Interviewer: The design is a nanobody against the UPF0102 protein BN491_01312 from Eubacteriales, with residues numbered sequentially along each chain.

The target sequence is: MERLNIENGSKQQRIGARGERLARLYLRLHGYRILQRNYRVAHKEIDIIAKKGSTVAFVEVKTALDSKELPPMLRVGSAKRANMAYAAKYFAANYRQKAVYYRFDIIEVILSEHKIRHIENAFTI

The starting nanobody is: QVQLQESGGGLVQAGGSLRLSCVASGRTFSSFMNVWFRQAPGKERKFVAAILEDDTLYAESVKGRFTISRDNAKNTVHLQMNSLKPEDTAVYYCHSRQLDSENSYWGKGTQVTVSS

How does it sit?

Designer: Every structure and binding effect here comes from a computational prediction, not a laboratory test. The binder lies against a target helix carrying greasy L22, L25, Y26 and L29 and positively charged R21, R24 and R28. Its CDR1 and CDR2 loops and framework F47 cover the greasy residues, while acids in CDR2 and CDR3 pair with arginines.

Interviewer: In CDR2, D55 forms a salt bridge with target R21 and rests against L22. What is your verdict on D55G?

Designer: Unfavourable; predicted binding goes down. No reliable pose emerges, but glycine has no side chain, and with nothing else changed, the lost contacts probably go unreplaced.

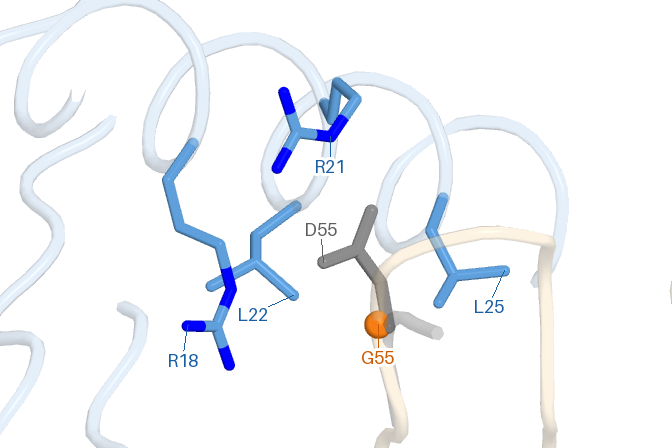
D55G is overlaid on the parent's pose near target R21 and L22, with the old residue gray, the new one orange and the target's residues blue. Dashes in these pictures mark polar contacts in a single prediction; the text counts only contacts that most of the models share.

Interviewer: Nearby, the binder's L52 lies against target L25. Would swapping the parent for the L52D variant improve our hit?

Designer: No, it is a predicted setback, with an uncertain pose. In this parent, trading a leucine pairing for a charge beside a greasy surface may cost more than it returns.

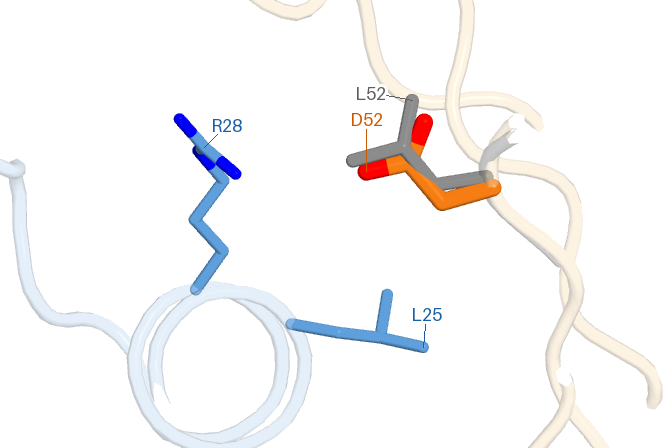
L52D is shown with target L25 and R28.

Interviewer: L52Q+D55Y+D100Q changes both those CDR2 positions and CDR3's D100, which pairs with target R28. Is it tighter or looser than the parent?

Designer: Looser, as modelled. Its placement is unresolved. Two acids and a hydrophobic side chain go at once, so I cannot blame any single substitution.

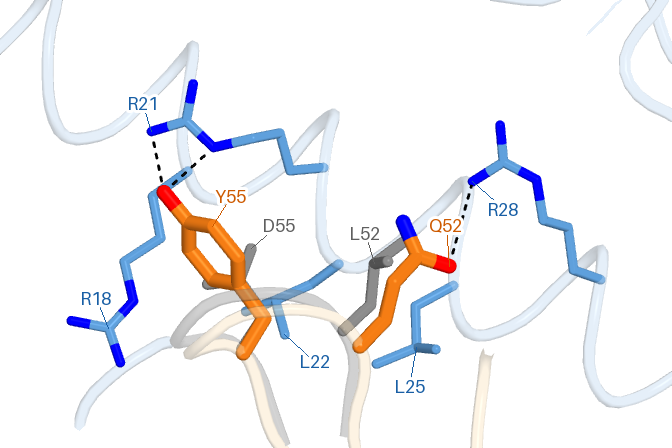
D55Y and L52Q appear with target R21, L22, L25 and R28.

Interviewer: E102 in CDR3 only grazes R33, on a target strand. Does E102M outperform the parent?

Designer: No, it is predicted to underperform. There is no dependable pose, and such a faint original contact does not explain the loss.

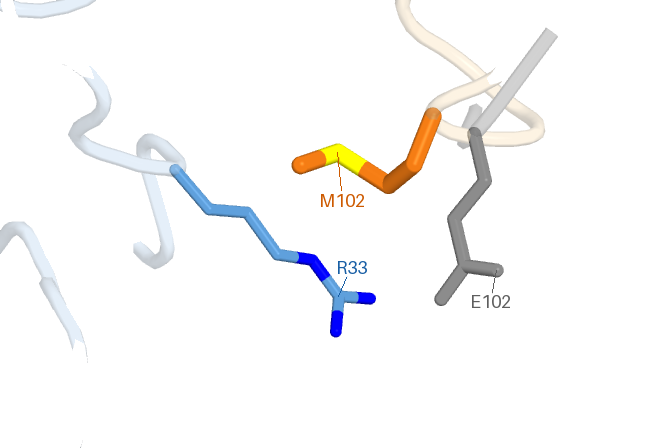
E102M is shown beside target R33.

Interviewer: The binder's M33, in CDR1, meets target L25 and R28; its L57, in CDR2, nestles against target L25, Y26 and I116; and its S101, in CDR3, brushes target R33. What would you anticipate from M33K+L57V+S101T?

Designer: A decline in computed binding, without a clear pose. Lysine might repel target R28, and valine might fall short of the greasy patch, but the effects cannot be separated.

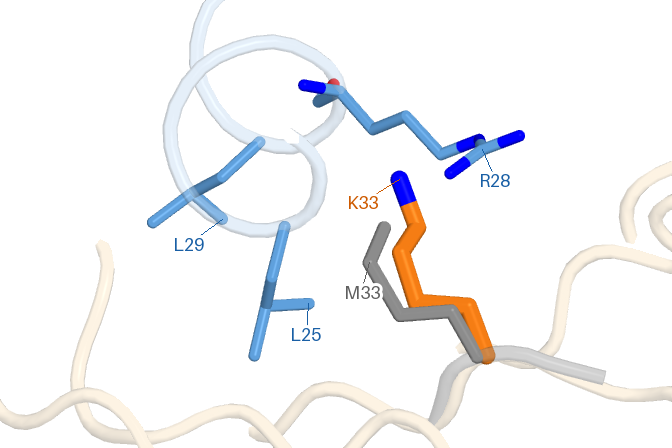
M33K is overlaid on the parent's pose near target L25, R28 and L29.

Interviewer: How would you judge L57M alone, at that patch of target L25, Y26 and I116?

Designer: Unfavourably; modelled binding drops. The new contacts are uncertain. Methionine is still hydrophobic, which suggests that leucine's branched shape matters too.

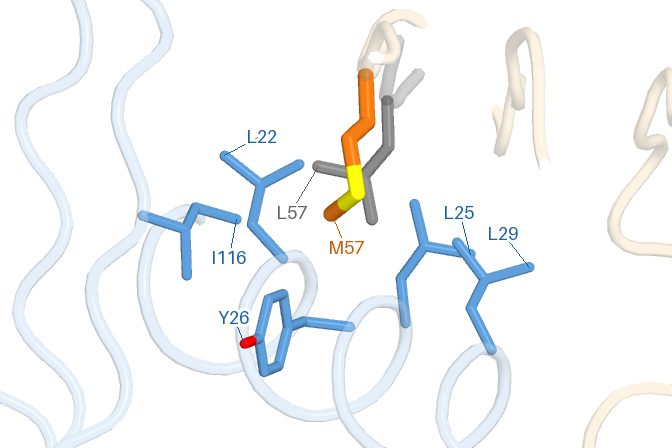
L57M appears among target L25, Y26 and I116.

Interviewer: D55S+L57F+S101A alters the binder's partners for target R21, that same patch and R33, respectively. Would adopting it improve our hit?

Designer: No, the prediction is a step back, and the binder has no settled position. A missing salt bridge or an awkward ring could each contribute.

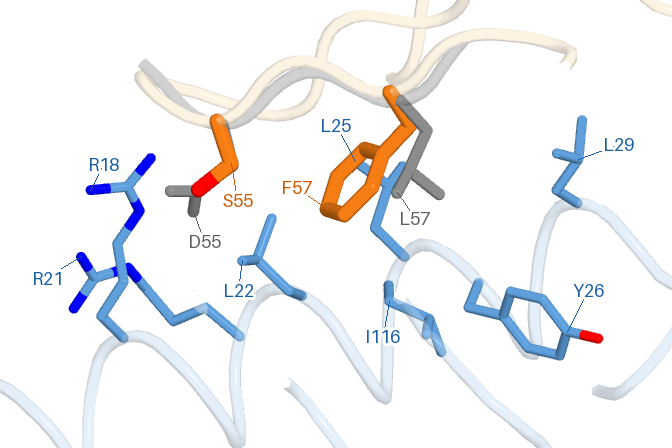
L57F and D55S are overlaid on the parent's pose near target R21, L25, Y26 and I116.

Interviewer: L57Y, by itself, puts a ring where leucine meets target L25, Y26 and I116. Tighter or looser?

Designer: Looser, by prediction. Without a trustworthy pose, I can only infer that tyrosine's bulk or hydroxyl suits the patch less well than compact leucine does.

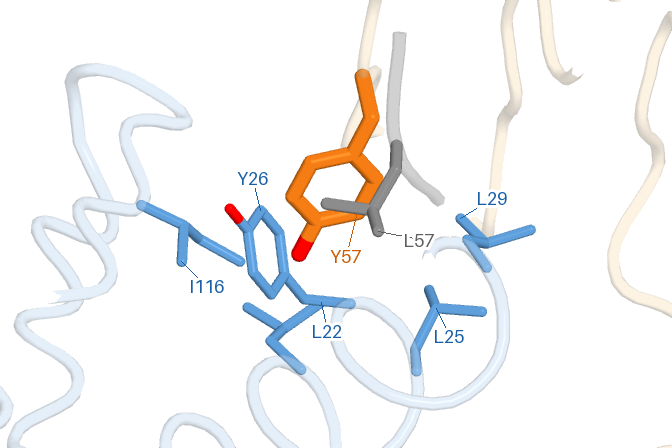
L57Y is shown with target L25, Y26 and I116.

Interviewer: L52W enlarges the binder residue resting on target L25. Does that variant beat the parent?

Designer: No, it falls short in the prediction, so the starting design remains the parent. The pose is unclear, though tryptophan may simply be too large to sit against the helix here.

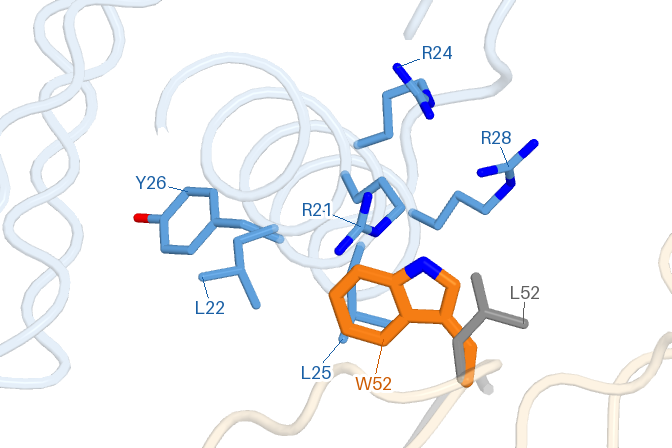
L52W is overlaid on the parent's pose near target R24, L25 and R28.

Interviewer: D100S removes the CDR3 acid that bridges to target R28. What outcome would you expect?

Designer: An improvement in predicted binding, and this variant becomes the parent. S100 makes no lasting contact with the target, so the contacts do not explain the gain. An exposed salt bridge can be worth little, because both charges are already well served by water.

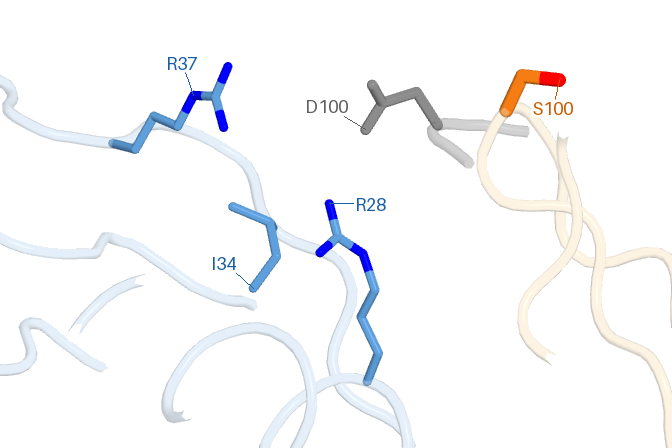
D100S appears with target R28, I34 and R37.

Interviewer: On that parent, L52I+L57G+R97W changes both binder leucines touching target L25, plus CDR3's R97, which hydrogen-bonds to the backbone of target R28. Your verdict?

Designer: Strongly unfavourable; computed binding falls a long way, with no credible pose. Stripping the side chain from position 57 and adding bulk at 97 are both plausible causes.

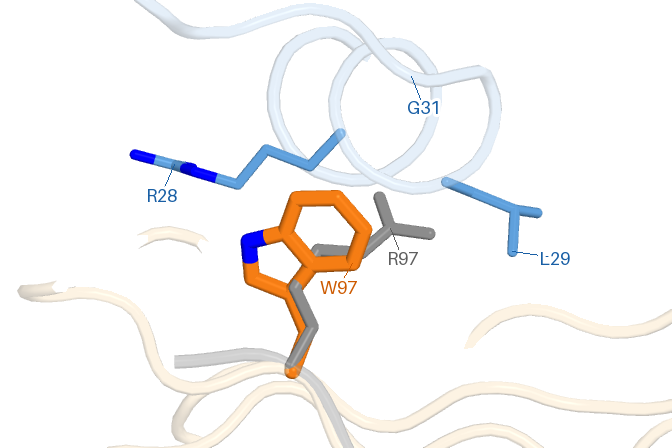
R97W is overlaid on the parent's pose near target R28, L29 and G31.

Interviewer: R97Y replaces only the binder arginine making that backbone bond. Would it improve on the parent?

Designer: No, it is a large predicted setback. The tyrosine cannot be placed reliably. The position may prefer a flexible, positively charged side chain to a rigid ring.

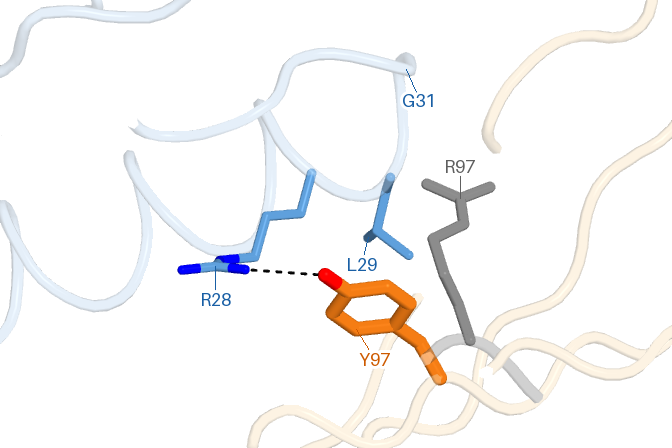
R97Y is shown beside target R28, L29 and G31.

Interviewer: L52D again replaces the leucine against target L25, now with S100 in the binder. Is it tighter or looser than this parent?

Designer: Far looser, as modelled, and again the pose is doubtful. As a lone substitution, the acid apparently cannot make up for the lost packing.

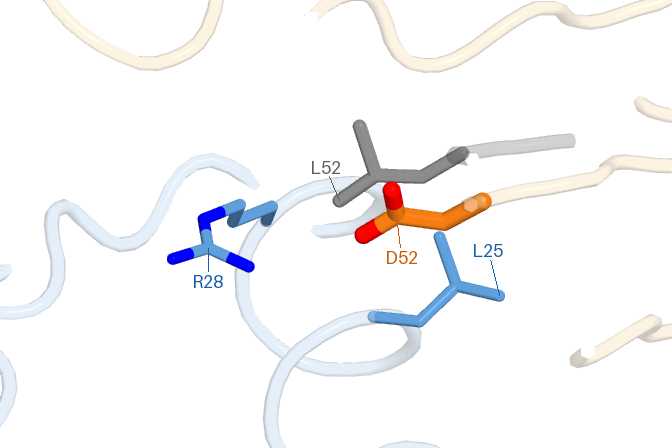
L52D appears next to target L25 and R28.

Interviewer: R97K keeps the charge of the residue bonded to target R28's backbone. Does it outperform the parent?

Designer: Yes, it is predicted to, and it is carried forward with D100S. K97 only skims target R28, without the hydrogen bond, while the binder's E102 now settles against target R33. That bond therefore seems dispensable, and the slimmer lysine may let CDR3 sit better.

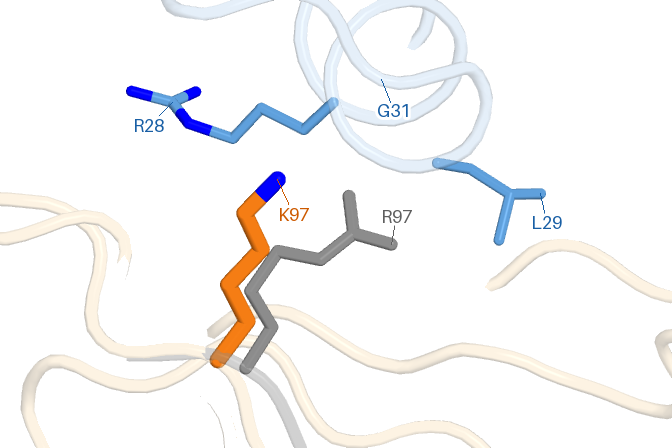
R97K is shown with target R28, L29 and G31.

Interviewer: In this parent, M33 touches target L25, R28 and L29, and L52 touches target L25. The binder's D55 lies against target R21 and L22, keeping its salt bridge. What do you anticipate from M33L+L52D+D55G?

Designer: A gain in predicted binding, making this the new parent. The binder's L33 rests on target R28, and its D52 bridges to R28 while still lying against L25. Its G55 just brushes target L25, and its unchanged D54 now meets target R21 and R24, forming a salt bridge with R24. The binder's E102 loses its contact with target R33.

L52D and D55G each fare worse alone, so context matters. Perhaps glycine lets CDR2 turn its acids toward the arginines, with L33 accommodating the shift, but no substitution can take sole credit.

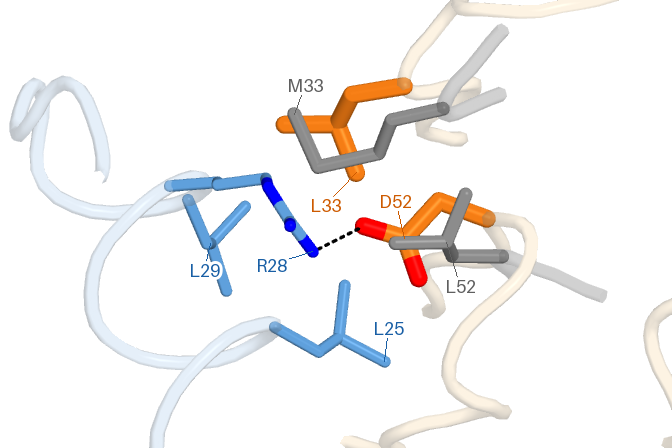
M33L and L52D appear with target L25, R28 and L29.

Interviewer: Q98D+S100E+E102M changes three CDR3 residues that now have no consistent hold on the target. What verdict would you give?

Designer: Favourable; modelled binding goes up, and all three are kept. The binder's D98 still has no regular partner, but its E100 makes a backbone hydrogen bond with target R33, and its M102 leans on that arginine. In CDR2, E53 gains a salt bridge with target R28. CDR3 may now fit the strand better, although E102M alone is a predicted loss in the starting design, so any benefit from it probably depends on its surroundings.

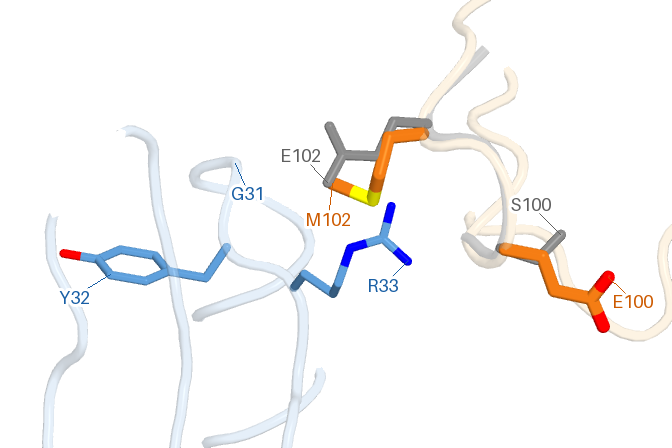
E102M and S100E are shown with target G31, Y32 and R33.

Interviewer: Which design comes out best overall?

Designer: The one carrying M33L+L52D+D55G+R97K+Q98D+D100E+E102M. It is predicted to bind far better than the start, with a confidently modelled interface.

Its sequence is: QVQLQESGGGLVQAGGSLRLSCVASGRTFSSFLNVWFRQAPGKERKFVAAIDEDGTLYAESVKGRFTISRDNAKNTVHLQMNSLKPEDTAVYYCHSKDLESMNSYWGKGTQVTVSS

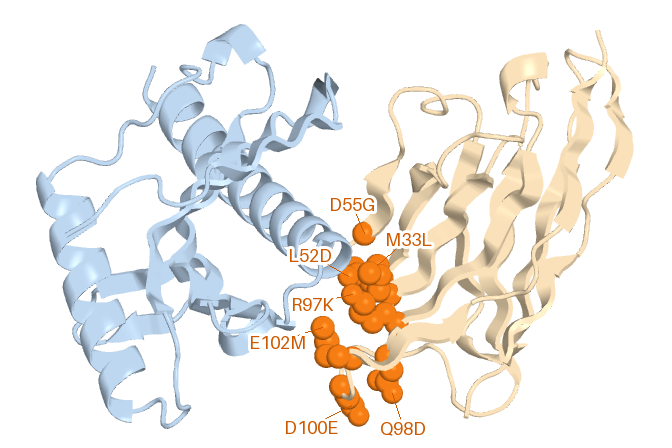
The whole final complex is shown with the target pale blue, the binder pale orange and the side chains that differ from the start as orange spheres.

Interviewer: What does this target want from a binder?

Designer: The predictions favour a snug hydrophobic centre bordered by acids. The binder's V35 and F47 cover target L29, and its L57 fits target L25, Y26 and I116. Its acidic run of D52, E53 and D54 converges on target R28, with E53 also reaching target R37 and D54 reaching target R24. The binder's hydrophobic L33 and L99 lie against that same R28. At the edges, its E100 and M102 engage target R33, and its framework K63 hydrogen-bonds to the backbone of target E113 and H114.

In the binder, the predictions favour keeping leucine at 57, using lysine at 97, and avoiding aromatic rings at 52, 57 and 97. They disfavour aspartate at 52 or glycine at 55 as isolated substitutions, but favour the two together alongside leucine at 33.